A protein surface made of loops and short stretches of helix poses a mixed chemical problem. Nonpolar side chains lie beside polar ones and beside exposed backbone, so a binder must cover the former while replacing the hydrogen bonds that the latter make with water. The surface here belongs to a PIN domain-containing protein from Cyanophyceae, and the binder is a nanobody. All structures and effects on binding are estimates from structure prediction, and none has been measured.

Target sequence: MKVIIDTNVLIAANGRDCPQVTPKCQLRTGQYLRDIKENGIIVIDNQWLILKEYRNKVNQTGQPGIGDAFLKWVLTNQTNSQRCQQVKIHPSEDNSFQEFPDDPQLKKFDPSDRKFVAVALAAQDCPPIINAVDSDWAEFYEALTIYGISIEFLCGEIVSPQTTQAQVPNPP

Starting nanobody: QVQLVESGGGLVRTGGSLRLSCAASGSDLRYLRFKWYRQAPGLQREWIATIFVNGFVNYASSVEGRFTGSRENEETVYLYLNNLEPEDTAVYYCEVFVARTRERYWGQGTQVTVSS

Predicted complex (target, then binder):
């Protein structure tokens, strides 16, 4: 299974510097990262944009967590095409990418997250983007899925399609 | 529910040029992402170019600078093959990804033959 992993999954698996991380969220993200490390393929850009964000935001102070171990694994395996797929993406103005949709509904999508979307659209099979908890991704979910983006939230719920009563989502 | 028709293949001498086209028809023809592939005899299918919904084109390094993709409209794309060489001889395929259904559709291909 090929996946794109948002930085917040690594942070949540470590269990620090994320006030919305519950013990269940930490467990789910940690188990997910172990599964990818054993049986999956991580998809990243080939220009150190994602890896640099991982290194900058995954705190390595103190005892190493599961997110730290995962980062070390990606760094060790980044050139192994059986475990890590690297994708070329093309930066543009305003901290965005040529692959990122030019759509008014996405103009306020966080520029720092656009590299994950660009990688998904540039990849041959549009792999899903894996998130822990992030209200910004949830807010833009429908606008992103118009372009075929798949987003999975490990630590939250997505509002189900309406039938007679909508399920209330958990707070981010 | 999407049909793809490639056209524009043929026989050409080394150094020649061709324009391939791919036209989609059917339902769900919005937000189409097109890809060009080729397959030479005895080899695996090779990705050549992706034509994004917004018209941006990303190329494989093997063809960058010689091939140019363009988007005519929501349903039709072109691939301009320039400075062709015998190694470019292949069946060229168009693939479309339909964003709403996340389904992929293939054309039947168009033969390009480059003679020395």
């Amino acid at each position: 299974m090929k996946v794109i992993i948002d930085t917040n999954v690594l942070i949540a698996a470590n269990g620090r510097d994320c006030p919305q991380v519950t013990p269940k969220c930490q467990l789910r993200t940690g188990q997910y990262l172990r599964d990818i490390k054993e049986n999956g393929i991580i998809v990243i850009d080939n220009q150190w944009l994602i890896l640099k964000e991982y290194r900058n935001k995954v705190n390595q102070t103190g005892q190493p967590g599961i997110g730290d171990a995962f980062l070390k694994w990606v760094l060790t395996n980044q050139t192994n095409s059986q475990r890590c797929q690297q994708v070329k993406i093309h930066p543009s103005e305003d901290n965005s990418f040529q692959e990122f949709p030019d759509d008014p509904q996405l103009k306020k999508f966080d520029p720092s997250d656009r590299k994950f979307v660009a990688v998904a659209l540039a990849a041959q099979d549009c792999p899903p983007i894996i998130n822990a908890v992030d209200s910004d991704w949830a807010e833009f979910y429908e606008a992103l899925t118009i372009y075929g983006i798949s987003i999975e939230f490990l630590c939250g719920e997505i509002v189900s399609p309406q039938t007679t009563q909508a399920q209330v989502p958990n707070p981010p | 529910q999407v049909q793809l028709v490639e056209s524009g293949g043929g026989l050409v001498r080394t150094g020649g040029s061709l324009r391939l086209s791919c036209a989609a028809s059917g339902s769900d023809l919005r937000y189409l992402r097109f890809k060009w592939y080729r397959q030479a005899p005895g080899l695996q299918r090779e990705w050549i170019a992706t034509i994004f919904v917004n018209g941006f084109v990303n190329y494989a390094s093997s063809v960058e600078g010689r091939f140019t993709g363009s988007r005519e409209n929501e349903e039709t794309v072109y691939l301009y093959l320039n400075n062709l060489e015998p190694e470019d001889t292949a069946v060229y395929y168009c693939e479309v990804f339909v964003a709403r259904t996340r389904e992929r559709y293939w054309g039947q291909g168009t033969q390009v033959t480059v003679s020395s």

Numbering runs sequentially along each chain, without an antibody scheme. Substitutions are always in the nanobody, mostly in its binding loops, CDR1 to CDR3. Each candidate is built on the current lead, initially the starting design.

## Candidate 1: R102L

R102 in CDR3 hydrogen-bonds to the backbone of target C126 and G148. The R102L variant is predicted to bind far less strongly and is set aside. No reliable pose emerges, plausibly because leucine's side chain cannot donate those bonds.

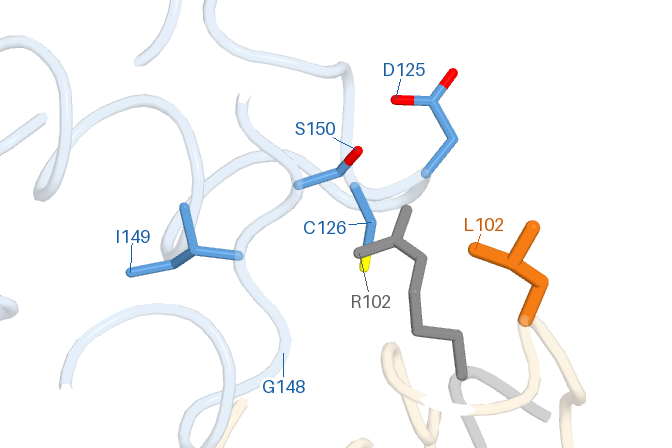
R102L near target C126 and G148, with the old side chain gray, the new one orange and target residues blue. In every panel, a dashed line is a polar contact in that particular model; the description keeps to bonds found in a majority of the models.

## Candidate 2: F97Y and R100Y

In CDR3, F97 rests on target C126 and G148, while R100 has no lasting contact. The pair is a predicted gain for binding and becomes the current lead. Y97 keeps the same partners, and Y100 finds no stable one. Nanobody R33 gains a bond to the target Y147 backbone, but other bonds disappear, leaving the gain unexplained.

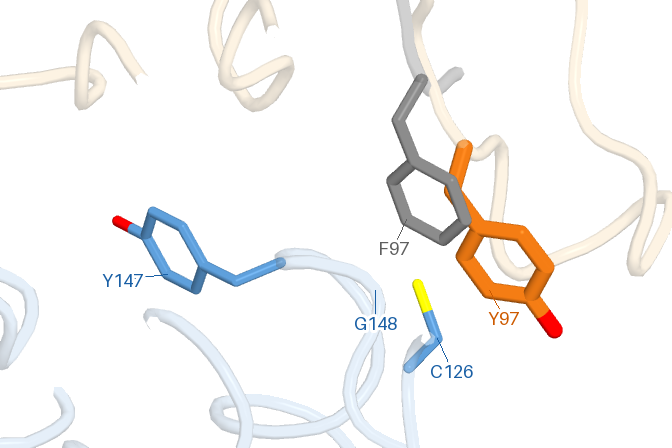
F97Y beside target C126, Y147 and G148.

## Candidate 3: T50V and F56I

In CDR2, T50 has no persistent partner, whereas F56 lies against target H90, Q98 and E99. The expected strength of binding shrinks sharply, and both substitutions are dropped. The model cannot place this variant with confidence. Losing the flat ring is a likely cause, though T50V may contribute.

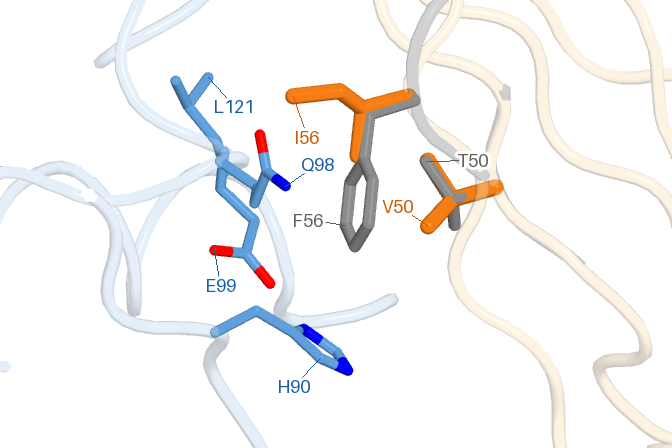
F56I and T50V laid onto the earlier pose, near target H90, Q98, E99 and L121.

## Candidate 4: K35Q

K35 in CDR1 bonds to the backbone of target A123 and Q124 and leans on Q124. Predicted binding improves after K35Q, which joins the current lead. The pose shifts: Q35 retains the Q124 contacts, and nanobody R33 leaves target L121 and Y147 to bond to the A123 and Q124 backbone. A neutral amide may let the neighboring arginine approach this loop without charge repulsion.

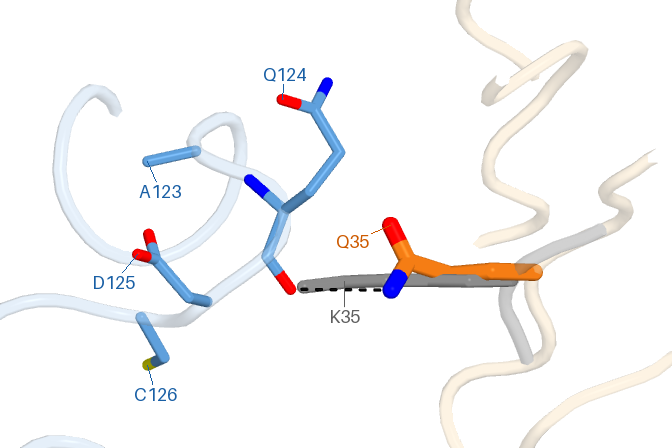
K35Q beside target A123, Q124, D125 and C126.

## Candidate 5: F56T

Threonine alone replaces the CDR2 ring that covers target H90, Q98 and E99. Next to the current lead, F56T is predicted to bind much worse and is discarded. Its placement is uncertain, suggesting that a small polar side chain cannot supply the ring's broad packing surface.

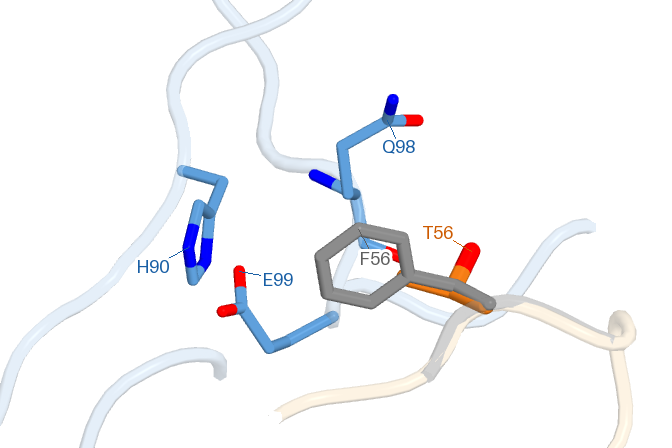
F56T laid onto the earlier pose, near target H90, Q98 and E99.

## Candidate 6: F52L and Y97M

F52 in CDR2 contacts target E99, L121 and A122, and Y97 in CDR3 contacts target C126 and G148. This variant is expected to bind far more strongly and becomes the current lead. L52 keeps target E99 and L121, M97 only grazes target G148, and nanobody R30 and Y31 now reach target V168. Slimmer side chains may let the nanobody settle more favorably, but neither substitution can be credited separately.

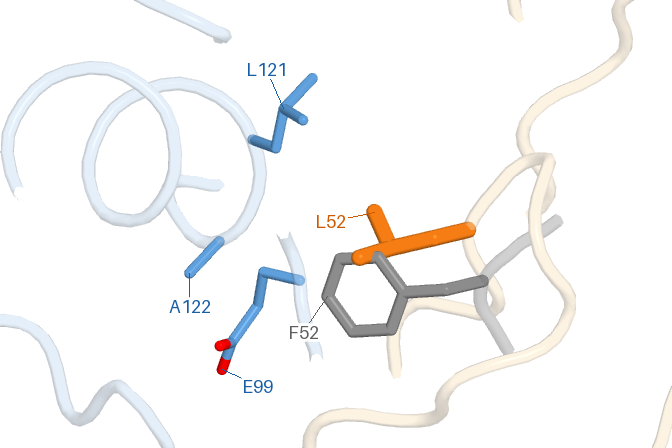
F52L beside target E99, L121 and A122.

## Candidate 7: R30K and M97I

R30 in CDR1 bonds to the backbone of target Q165 and V168 and lies along V168 and P171, while M97 skims target G148. The pair is a non-event for computed binding, so the current lead stands. Neither new residue holds a contact, and nanobody Y31 loses its links to target V168, P169 and N170. These contacts with the target's C-terminal tail apparently contribute little.

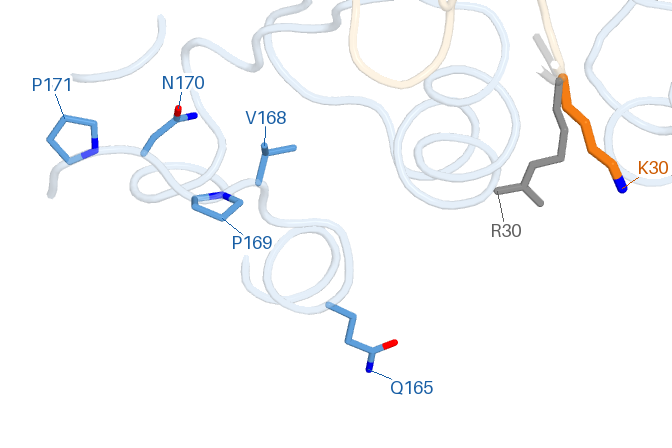
R30K beside target Q165 and V168 to P171.

## Candidate 8: V53I and N54A

In CDR2, V53 touches target Y147, and N54 bonds to the target Q98 backbone. The modelled strength of binding falls, and the pair is not kept. I53 still meets target Y147, but nanobody Y31 loses it, and A54 trades the hydrogen bond for contact with target P101. Either the missing bond or crowding by isoleucine could be responsible.

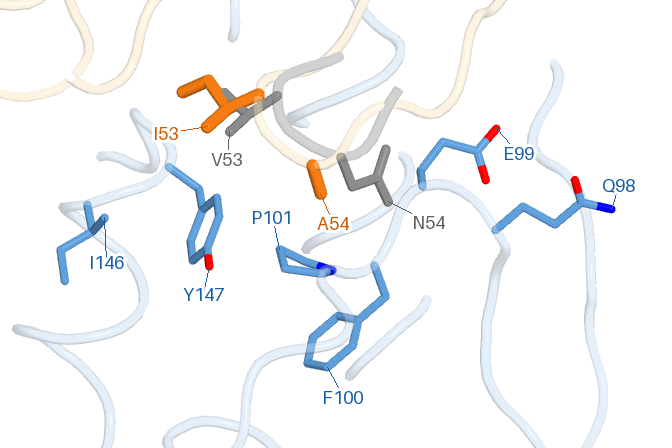
N54A and V53I near target Q98, P101 and Y147.

## Candidate 9: Y100K

In the current lead, Y100 of CDR3 lies against target I146, Q165 and V168 and shares a backbone-to-backbone hydrogen bond with I146. Predicted binding remains comparable after Y100K, which is not adopted. K100 merely brushes target T145 and I146, while nanobody R102 gains contact with target S150. The ring therefore seems dispensable.

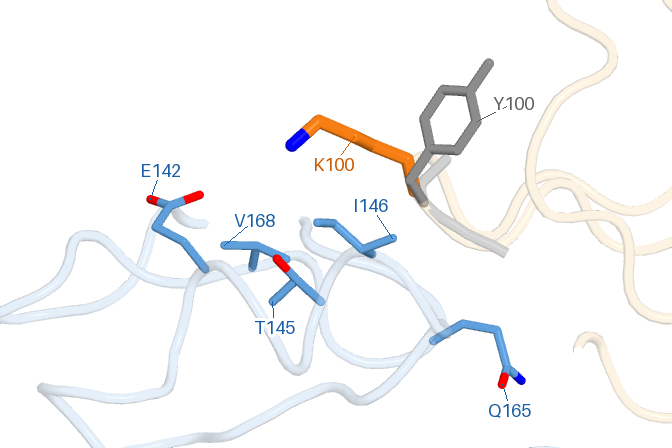
Y100K near target T145, I146, Q165 and V168.

## Candidate 10: Q35K and A99L

Q35 in CDR1 bonds to and packs against target Q124, and A99 in CDR3 touches target Y147. The variant is expected to bind much worse than the current lead and is rejected. Both new residues keep those partners, but nanobody R33 loses its bond to target Q124, and L52 loses target L121. Restoring lysine reverses an earlier gain, and leucine's bulk may add strain.

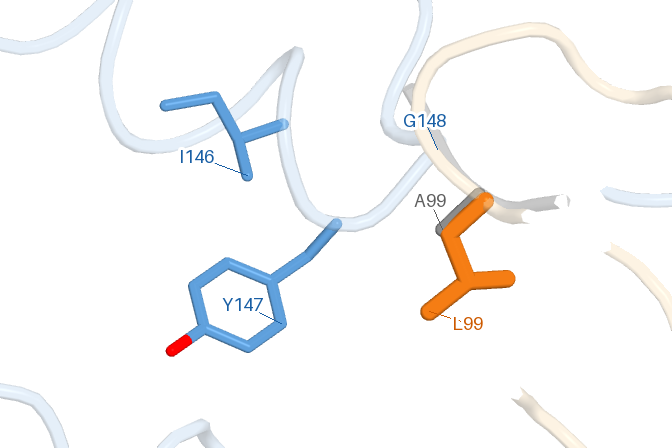
A99L beside target I146, Y147 and G148.

## Candidate 11: F56T and A99Y

F56 in CDR2 covers target H90, Q98 and E99, and A99 in CDR3 meets target Y147. This variant is computed to bind far less strongly and goes no further. T56 bonds to the target Q98 backbone but gives up H90. Y99 spreads over target L121, Y147 and G148, while nanobody V53 loses target Y147. Since F56T is damaging alone, the tyrosine's own effect is unclear.

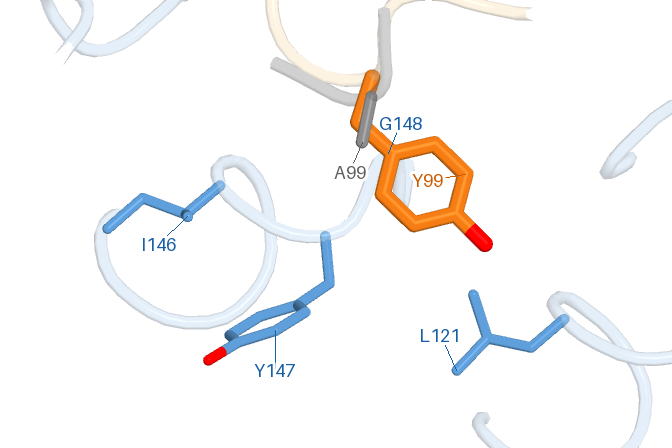
A99Y beside target L121, I146, Y147 and G148.

## Candidate 12: R30S and Y100I

R30 in CDR1 and Y100 in CDR3 both contact target Q165 and V168, with Y100 also holding I146. The computed effect on binding is neutral, and the current lead is retained. S30 has no stable partner, I100 keeps only its packing on target I146, and nanobody Y31 loses its bonds to the tail. Again the tail contacts look expendable.

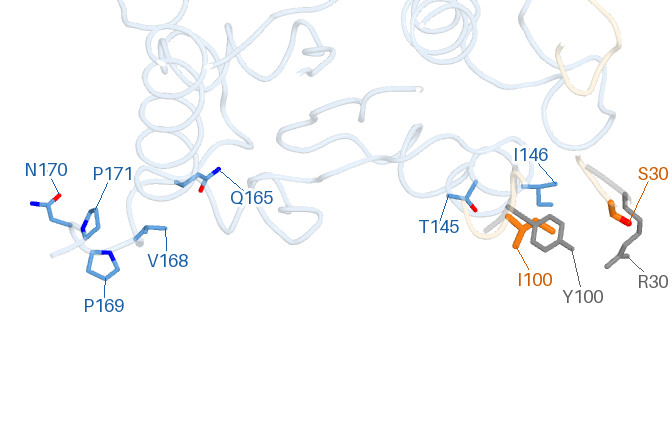
Y100I and R30S near target I146, Q165, V168 and P171.

## Candidate 13: Y31I and R102I

Y31 in CDR1 spans target I146, Y147 and V168 to P171, and R102 in CDR3 bonds to the backbone of target C126 and G148. The predicted strength of binding drops steeply, and both substitutions are abandoned. No dependable pose is found. As with R102L, losing the arginine's bonds could suffice, so the importance of Y31 remains unresolved.

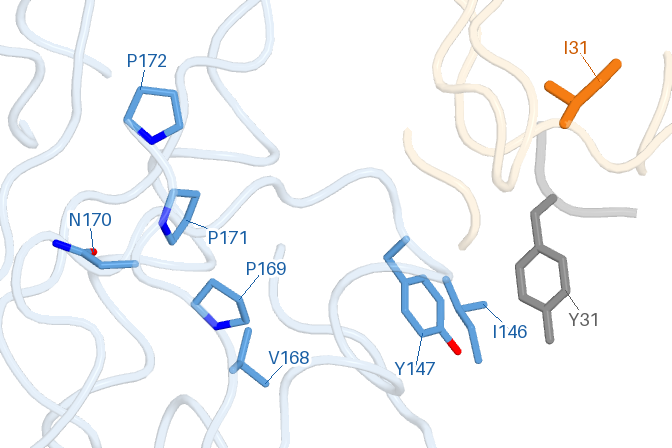
Y31I beside target I146, Y147 and V168 to P172.

## Candidate 14: R30Y and F56N

R30 in CDR1 grips the target's tail, and F56 in CDR2 rests on target H90, Q98 and E99. Modelled binding deteriorates greatly, so the current lead stays. Y30 touches only target P171, and N56 offers only a bond to the target Q98 backbone. Position 30 has tolerated other changes, which makes the missing ring the likelier cause.

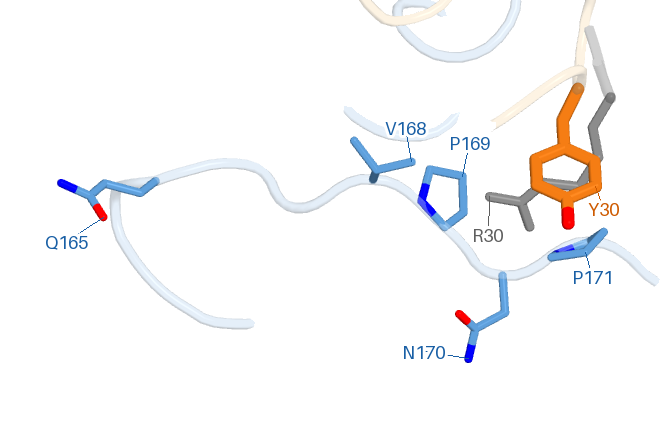
R30Y beside target Q165 and V168 to P171.

## Candidate 15: V53T

V53 in CDR2 sits against target Y147. V53T is predicted to bind about as well as the current lead and is not carried forward. T53 makes only glancing contact with that ring, and nanobody R30 gains a bond to target N170. Threonine's similar size and branching may explain the tolerance.

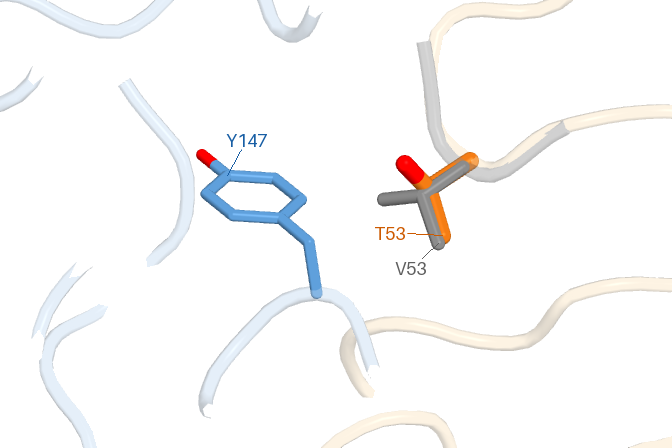
V53T beside target Y147.

## Candidate 16: D28E and Y100F

D28 in CDR1 touches target Q165, and Y100 in CDR3 touches target I146, Q165 and V168. The variant is predicted to bind less strongly and is set aside. Neither new residue maintains a contact, and nanobody Y31 loses target I146. Because position 100 accepts lysine and isoleucine, the missing hydroxyl is an unconvincing explanation, and D28E may be involved.

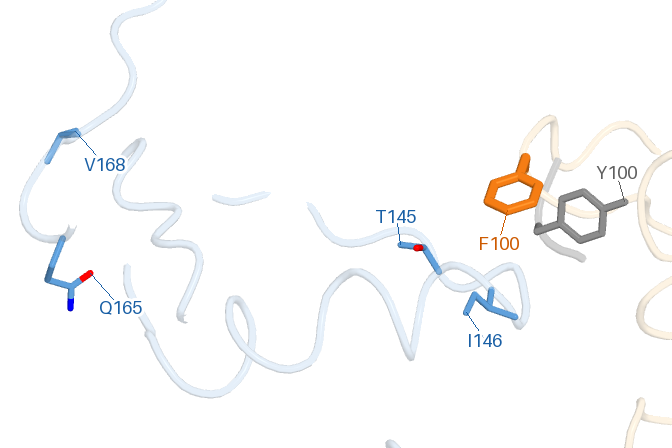
Y100F near target T145, I146, Q165 and V168.

## Candidate 17: R30K

Lysine alone replaces the CDR1 arginine that contacts target Q165, V168 and P171. The substitution makes no appreciable difference to predicted binding, leaving the current lead in place. K30 has no lasting partner, and nanobody Y100 loses target Q165. The arginine's bonds may add little because the tail is flexible and exposed to water.

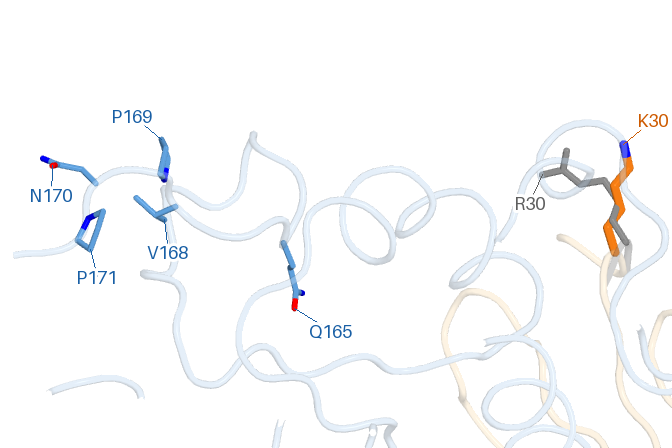
R30K near target Q165, V168, N170 and P171.

## What the target asks of a binder

The best design is candidate 6, which differs from the start by K35Q, F52L, F97M and R100Y. It has a confidently modelled interface and is predicted to bind far better than the starting nanobody.

Final nanobody: QVQLVESGGGLVRTGGSLRLSCAASGSDLRYLRFQWYRQAPGLQREWIATILVNGFVNYASSVEGRFTGSRENEETVYLYLNNLEPEDTAVYYCEVMVAYTRERYWGQGTQVTVSS

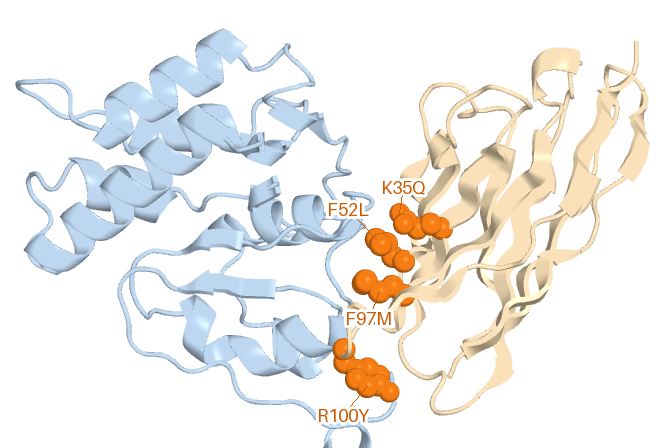
The final complex, with the target pale blue, the nanobody pale orange and side chains that differ from the start as orange spheres.

The predictions favor two anchors: an aromatic ring at nanobody position 56, against target H90, Q98 and E99, and arginine at 102, donating hydrogen bonds to the backbone of target C126 and G148. They also favor neutral glutamine at 35, which accompanies R33 in bonding to the target backbone around Q124, and the combination of leucine at 52 with methionine at 97.

Nanobody positions 30 and 100 appear permissive despite their many contacts, and 53 accepts valine or threonine. D28, Y31, N54 and the small A99 are prudent to retain, although each is changed only alongside another residue. The clearest things to avoid are aliphatic residues at 102, small or nonaromatic residues at 56, and lysine at 35.